The target was MoaD from Cytophaga, the small sulfur-carrying subunit of molybdopterin synthase. The site addressed by the binder, a 125-residue nanobody, comprised a strand, a neighboring helix and the loops adjoining them.

Target sequence: MKVHVFAALKDVMPAALELNATDIRTIRELKETLLLTYPDAVTLLNACRFSSEKEILPLEKEITDYENIFVIPPSSGG

Starting nanobody sequence: QVQLQESGGGLVQAGGSLRLSCAASGRTESINYVGWFRKAPGKEREFVAAILWSAGLIYYADSVKGRFAFSRDNAKNTVYLQMNSLKPEDTAVYYCVATDRRGPIPTKEEEFDYWGQGTQVTVSS

Co-folded model of the target and the binder:
Amino acid sequence: MKVHVFAALKDVMPAALELNATDIRTIRELKETLLLTYPDAVTLLNACRFSSEKEILPLEKEITDYENIFVIPPSSGG
Amino acid sequence: QVQLQESGGGLVQAGGSLRLSCAASGRTESINYVGWFRKAPGKEREFVAAILWSAGLIYYADSVKGRFAFSRDNAKNTVYLQMNSLKPEDTAVYYCVATDRRGPIPTKEEEFDYWGQGTQVTVSS
């Protein structure tokens, strides 16, 4: 599964990561892993939405069936 | 102490595939990151990929993204690098690396404490 980040997140973490996890099952667990791994991204990550190609994914959503997860920060006013 | 042993290198034609293995032994319970570097003749060591062992979160260098796939077998303390669509530029000695450091996925050679002896990969045109 691939994790793609956008906009200002690319300044504080890699733009693309892959997940080959045995223990991460939900969007919430993925988010928690990213927060622990990239502390400089914590403020932005806590404001982000997680999405598939088709829909916004709630934190409880299981991720085992997705090929791509998109991490989308809120619109920033310049 | 941690020992890393690579295997699976060899000679392959461009467009071909190889699968590298790295077996970890010794005091492996504290390992947090495992990765691969490569050294081509006349070039400095280059980061290839690294995995957060506990979660399976992987970062790839741009030069290999989409062609290489990193995986692990927790039961065997072994990681694999599946290398597809190989190019002559991929010719190098590939080193398995590991560290117990925490924080962002490490991508610099000085961030890795343990190094294997390397396995040669040669891609002919």

All structures and binding effects described here were computed, and experiments might show otherwise. Residues were numbered sequentially along each chain, not by an antibody scheme.

In the starting complex, the nanobody's second complementarity-determining region (CDR2) lay along the target strand, with binder Gly56 and Ile58 forming backbone-to-backbone hydrogen bonds to target Asn20 and Glu18, respectively. Between them, binder Leu57 rested on target Leu17, Leu19 and Leu34. Binder Tyr59 covered target Pro14 and Leu17, framework Tyr60 hydrogen-bonded to target Glu18, and Pro104 of CDR3 met target Tyr38. At each step, a script mutated the best design so far, termed the baseline.

The first step changed binder tryptophan 53 to tyrosine and arginine 102 to lysine, and the predicted effect on binding was favorable. Neither position, in CDR2 and CDR3 respectively, made a lasting target contact before or after, and binder Tyr60 lost its hydrogen bond to target Glu18. The contacts therefore did not explain the gain, nor could it be assigned to either mutation. Both entered the baseline.

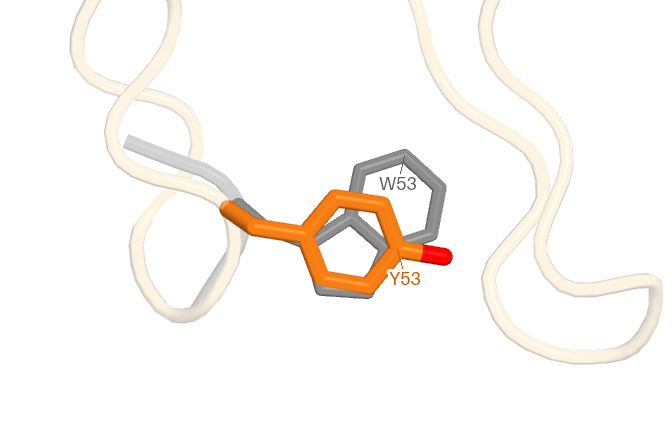
Tryptophan 53 to tyrosine, with the old side chain gray and the new one orange; target residues, blue in the close-ups, were too distant to be drawn here. Each close-up shows one of several predicted models, with close polar atoms joined by dashes; only those that persist from model to model count as bonds in the text.

Versus the new baseline, a binder with leucine 57 to aspartate and glycine 103 to arginine was predicted to bind far worse. Leu57 had occupied the target's three-leucine patch, and Gly103 in CDR3 had grazed target Thr37; the variant could not be placed reliably. Burying a carboxylate among leucines would be costly, although the arginine may also have contributed.

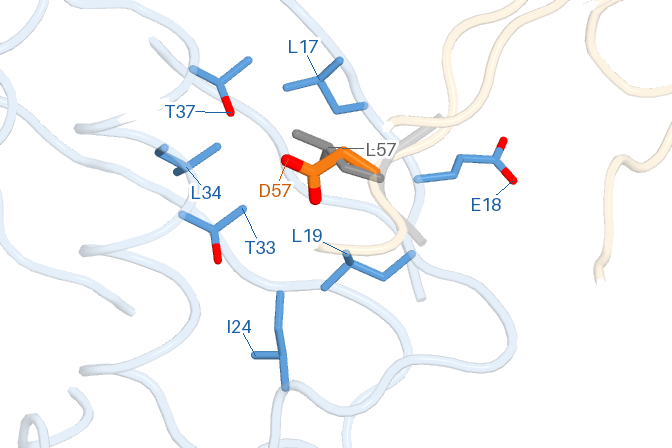
Leucine 57 to aspartate, overlaid on the baseline pose near target Leu17, Leu19 and Leu34.

With the binder carrying tyrosine 59 to methionine and proline 104 to leucine, the modelled complex appeared far less stable. The original residues had met target Pro14 and Leu17 on one side and Tyr38 on the other, and no dependable pose remained. Loss of proline's backbone constraint was a possible cause, but this step did not separate the mutations.

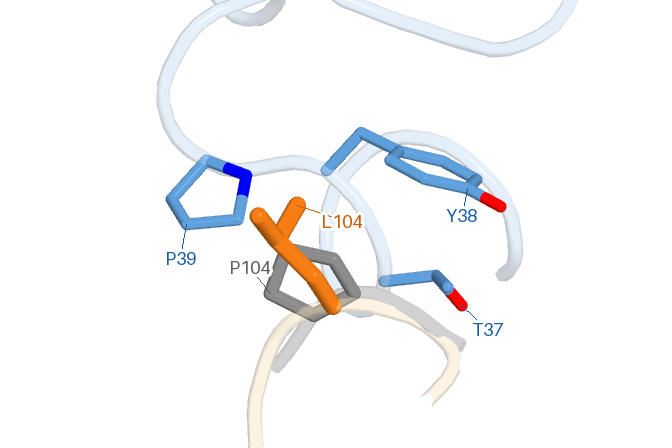
Proline 104 to leucine, overlaid on the baseline pose beside target Thr37, Tyr38 and Pro39.

Changing isoleucine 58 to serine and glycine 103 to proline yielded a looser predicted binder. Ile58 had bonded to the backbone of target Glu18 and leaned on Glu18 and Asn20, whereas Ser58 held no persistent contact. The nanobody adopted a different pose, with its Pro103 against target Phe6, Phe70 and Ile72. These new hydrophobic contacts apparently did not compensate for leaving the original arrangement.

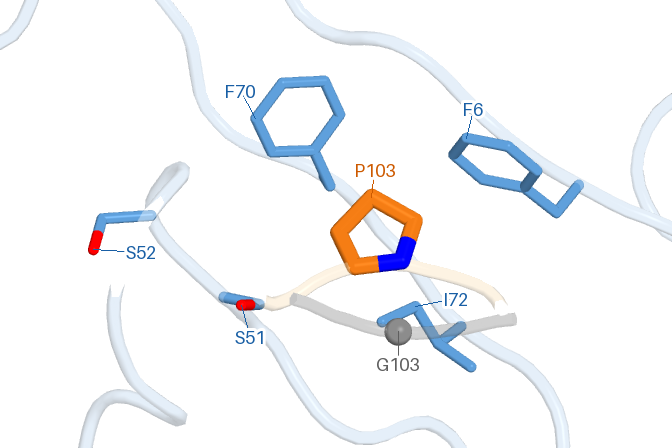
Glycine 103 to proline near target Phe6, Phe70 and Ile72, with the old binder laid onto the new pose.

For the variant combining tyrosine 33 to tryptophan with isoleucine 58 to serine, the computed verdict was a greatly impaired binder. Tyr33, in CDR1, had only brushed target Thr37, while Ile58 had paired with the target strand. No credible complex emerged. Serine favors extended backbone less than the beta-branched isoleucine does, which may have loosened the pairing, though the bulkier tryptophan could equally have interfered.

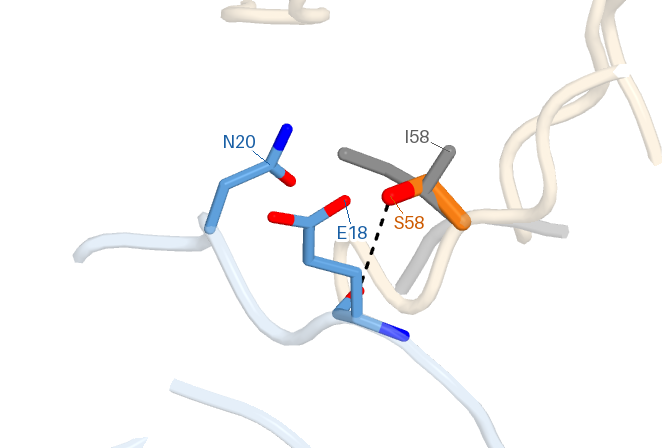
Isoleucine 58 to serine beside target Glu18 and Asn20.

Mutating binder tyrosine 33 to methionine and tyrosine 59 to arginine sharply weakened predicted binding. Two aromatic rings were removed, one near target Thr37 and one over Pro14 and Leu17, and the binder's placement became uncertain. Either the loss of the first ring or the arrival of a long cationic side chain could have been responsible.

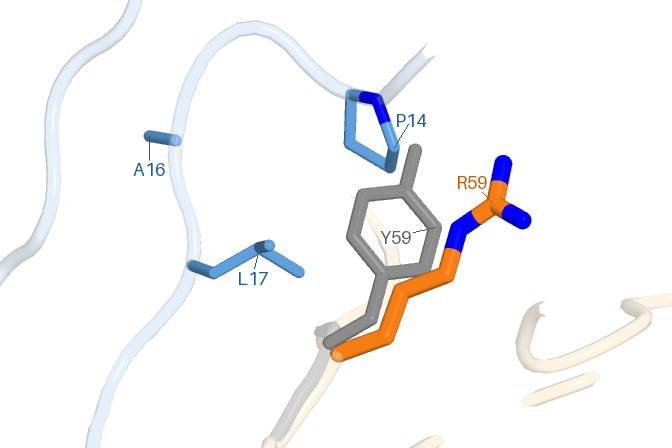
Tyrosine 59 to arginine, overlaid on the baseline pose near target Pro14, Ala16 and Leu17.

For binder glycine 103 to tyrosine alone, the binding prediction was strongly unfavorable. Although the glycine had scarcely reached target Thr37, its replacement left no trustworthy pose. Glycine fits tight spaces and permits backbone angles that other residues resist, so its role may have been to let CDR3 adopt the required shape.

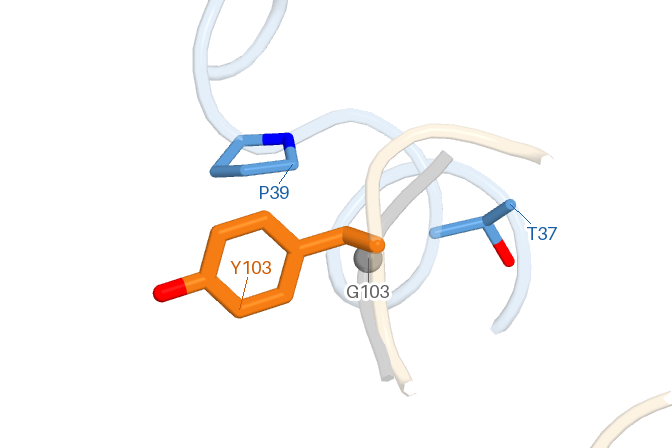
Glycine 103 to tyrosine, overlaid on the baseline pose near target Thr37 and Pro39.

Compared with the baseline, the nanobody with tyrosine 33 to lysine was expected to bind much more weakly. A marginal contact with target Thr37 gave way to an unresolved complex. So slight a contact did not account for the loss; the ring may instead have supported the neighboring binding loops in a way that a flexible, charged chain could not.

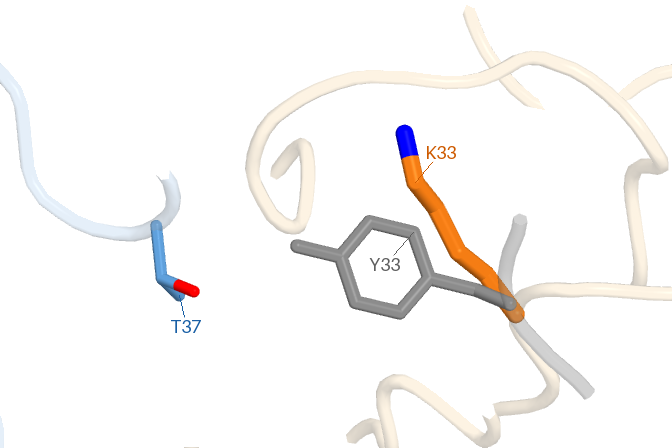
Tyrosine 33 to lysine beside target Thr37.

Carrying binder tyrosine 59 to aspartate, the modelled complex appeared about as stable as the baseline. Asp59 still lay against target Pro14 and Leu17, and binder Tyr60 regained its hydrogen bond to target Glu18. An aromatic ring thus seemed dispensable here, raising the possibility that the earlier losses involving position 59 arose from the accompanying mutations. With no clear gain, the aspartate was not retained.

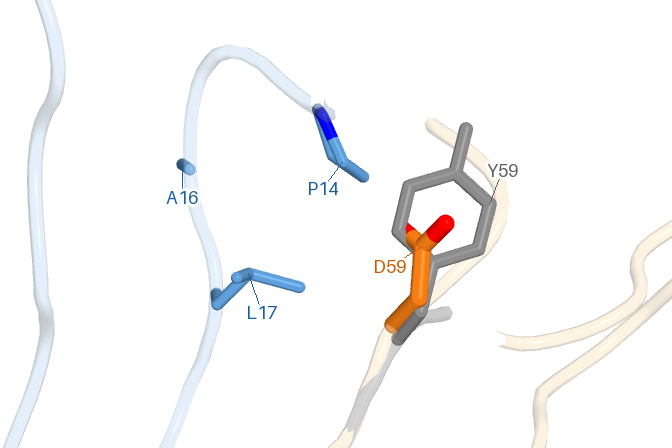
Tyrosine 59 to aspartate near target Pro14, Ala16 and Leu17.

Proline 104 to glycine, applied to the baseline, produced a far looser binder in the prediction. The proline ring had sat against target Tyr38, and without it no convincing pose was found. Proline both packs well against aromatic rings and stiffens a loop, so glycine plausibly removed a contact while making CDR3 more costly to order.

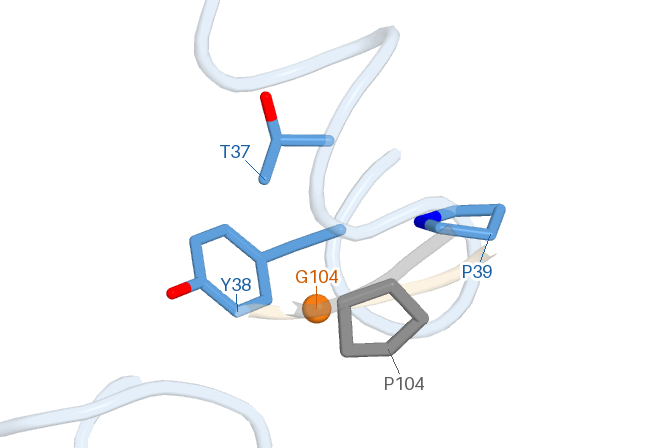
Proline 104 to glycine beside target Thr37, Tyr38 and Pro39.

The isoleucine 105 to leucine variant was judged by computation to be a severely impaired binder. Ile105, in CDR3, had lightly touched target Leu17, Thr37 and Tyr38, whereas the variant had no well-defined placement. Because these isomers differ in branching and hardly at all in size or hydrophobicity, the result suggested a requirement for precise shape.

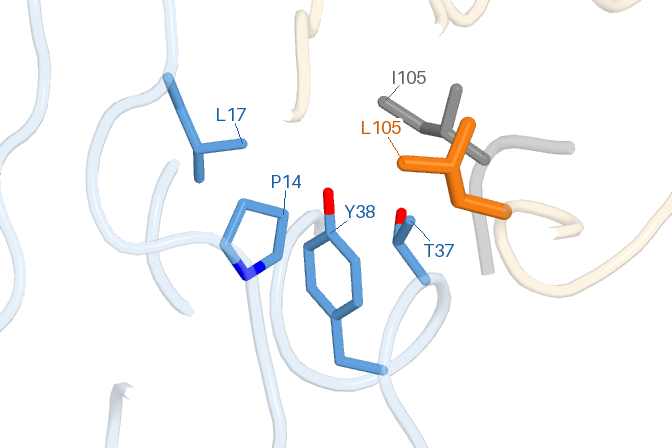
Isoleucine 105 to leucine near target Pro14, Leu17, Thr37 and Tyr38.

Changing binder proline 104 to histidine greatly reduced predicted binding. The contact with target Tyr38 was replaced by no reliable arrangement, even though histidine can in principle stack with tyrosine. Together with the glycine variant and the leucine-containing pair, this pointed to a need for proline's compact, constrained ring.

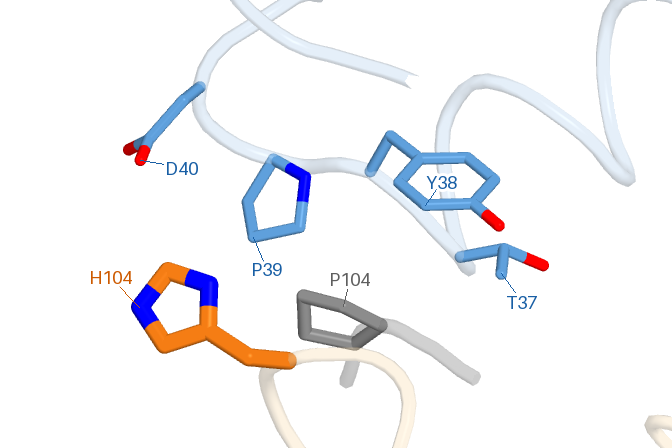
Proline 104 to histidine, overlaid on the baseline pose near target Thr37, Tyr38, Pro39 and Asp40.

For binder tyrosine 33 to threonine together with isoleucine 58 to alanine, the modelled effect on binding was highly unfavorable. Both side chains shrank, one near target Thr37 and the other over Glu18 and Asn20, and the complex could not be defined. Alanine can make the same backbone bonds but offers less packing surface. Its share of the loss remained unknown, since position 33 had been sensitive by itself.

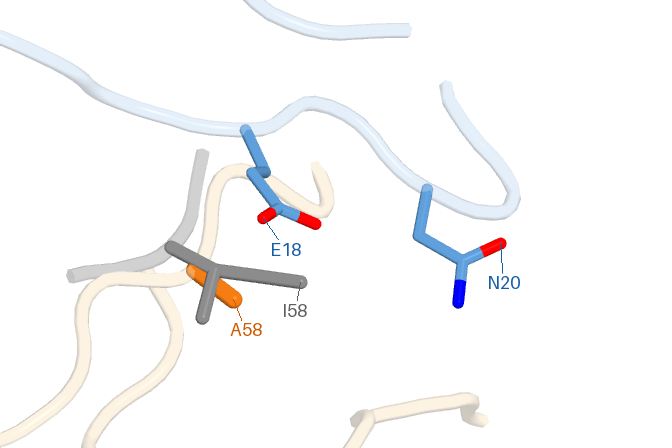
Isoleucine 58 to alanine, overlaid on the baseline pose beside target Glu18 and Asn20.

Relative to the baseline, the nanobody with alanine 55 to lysine was predicted to bind better. This CDR2 position kept its backbone hydrogen bond to target Thr22, while the longer side chain reached target Ile24 and Thr33. No salt bridge appeared, so the benefit probably came from lysine's methylene groups covering surface that alanine could not reach. The mutation joined Tyr53 and Lys102 in the baseline.

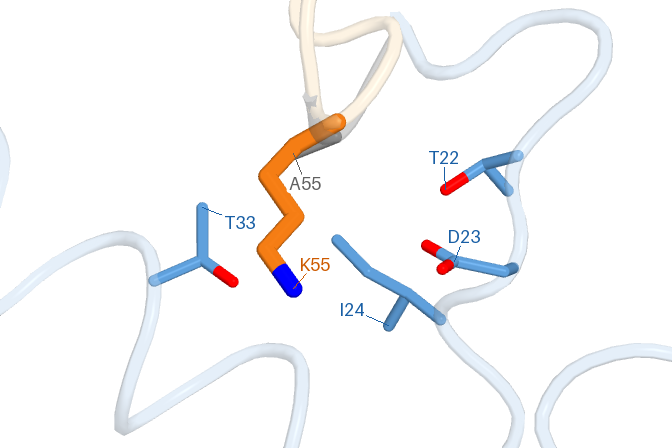
Alanine 55 to lysine near target Thr22, Asp23, Ile24 and Thr33.

When this binder carried glycine 103 to proline, the computed complex appeared much less stable. The glancing contact with target Thr37 gave way to no assured pose, unlike the relocation seen when this mutation accompanied Ser58. Proline severely restricts backbone angles, so the result agreed with a conformational role for the glycine.

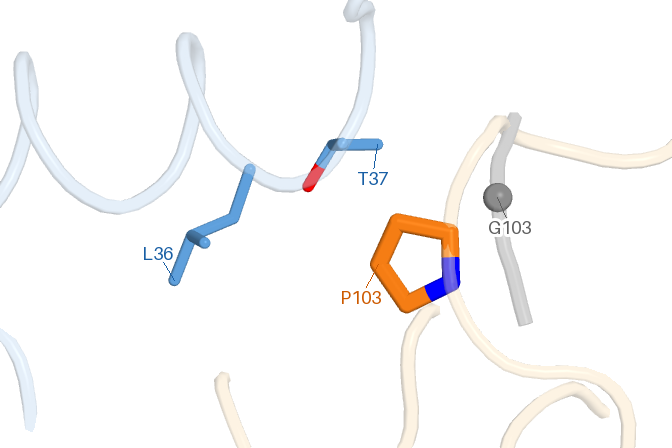
Glycine 103 to proline beside target Leu36 and Thr37.

Introducing leucine 52 to proline and glycine 103 to isoleucine gave a much looser predicted binder. Leu52, in CDR2, had skimmed target Thr33 and Thr37, and Gly103 had skimmed Thr37; the variant could not be positioned with any certainty. Proline may have distorted CDR2, although losing Gly103 might have been sufficient.

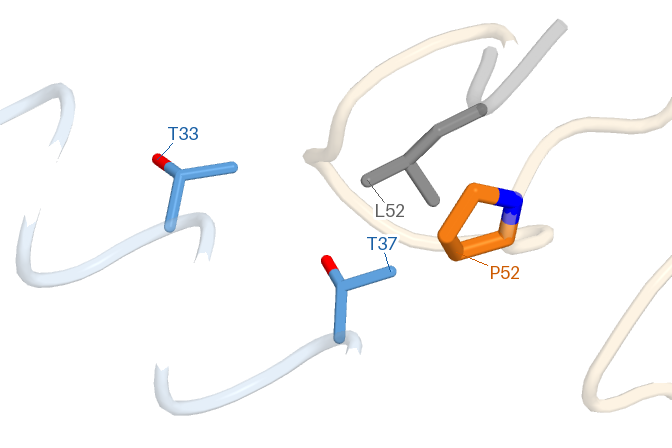
Leucine 52 to proline beside target Thr33 and Thr37.

The predicted verdict on leucine 52 to phenylalanine was an impaired binder. Where leucine had only approached target Thr33 and Thr37, the ring pressed against Leu36 and Thr37, but binder Lys55 lost its contact with target Ile24. Extra bulk against the helix may have shifted the interface, gaining local packing at the expense of a better fit nearby.

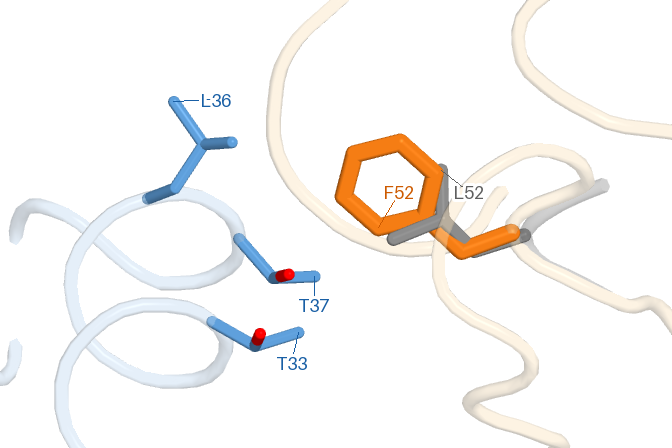
Leucine 52 to phenylalanine near target Thr33, Leu36 and Thr37.

Mutating binder glycine 56 to tyrosine weakened modelled binding drastically. Gly56 had bonded to the backbone of target Asn20, and the variant lacked a dependable pose. The close approach of the two backbones, or the turn of CDR2 itself, probably could not accommodate a large side chain.

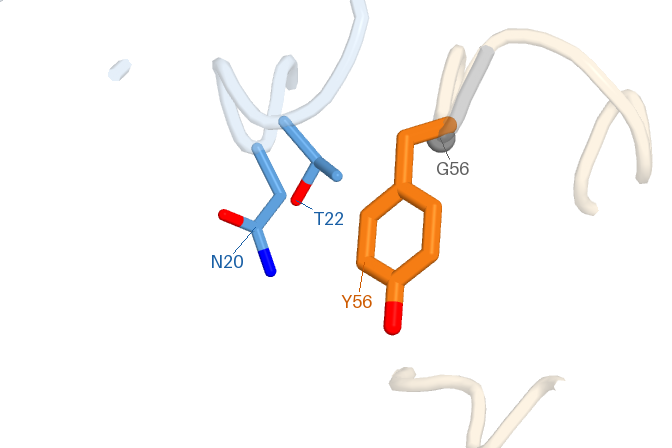
Glycine 56 to tyrosine beside target Asn20 and Thr22.

For binder glycine 56 to glutamate with isoleucine 58 to threonine, the binding prediction was strongly unfavorable. Both residues that paired with the target strand, at Asn20 and Glu18, were altered, and no reliable complex resulted. Threonine preserved beta-branching, so the lost glycine was a plausible cause, but neither substitution was tested alone.

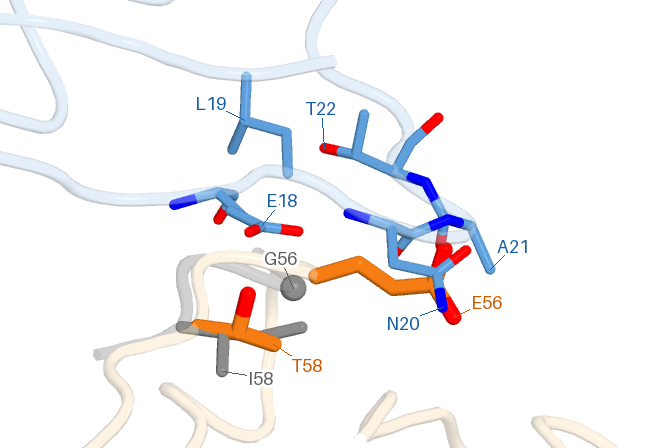
Isoleucine 58 to threonine and glycine 56 to glutamate, overlaid on the baseline pose along target Glu18 to Thr22.

The best design overall combined tryptophan 53 to tyrosine, alanine 55 to lysine and arginine 102 to lysine. It was predicted to bind far better than the starting nanobody, with a well-defined interface that also included hydrogen bonds from the backbone of framework Phe70 to target Asn20 and from framework Arg72 to the backbone of target Ala21.

Final nanobody sequence: QVQLQESGGGLVQAGGSLRLSCAASGRTESINYVGWFRKAPGKEREFVAAILYSKGLIYYADSVKGRFAFSRDNAKNTVYLQMNSLKPEDTAVYYCVATDRKGPIPTKEEEFDYWGQGTQVTVSS

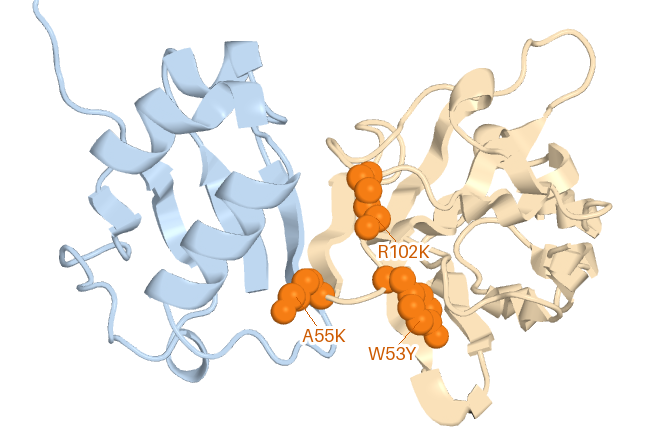
The whole final complex, with the target pale blue, the binder pale orange and the side chains that differed from the start as orange spheres.

Taken together, the predictions favored a binder that paired its CDR2 backbone with target Glu18 and Asn20 and covered the adjacent hydrophobic surface. This meant glycine at binder position 56, leucine at 57 against target Leu17, Leu19 and Leu34, and isoleucine at 58, although the latter two were never mutated alone. Lysine at 55 extended the interface to target Ile24 and Thr33, while position 59 accepted either tyrosine or aspartate. In CDR3, the predictions favored Pro104 against target Tyr38, flanked by Gly103 and the beta-branched Ile105; binder Tyr53 and Lys102 were favored as a pair without steady contact. They argued against replacing the glycines at 56 and 103, adding aromatic bulk at 52 and, less certainly, placing charge at 57. Nor was a light contact a sign that a position could be varied freely, since single mutations of binder Tyr33, Gly103 and Ile105 each caused a large loss of predicted binding.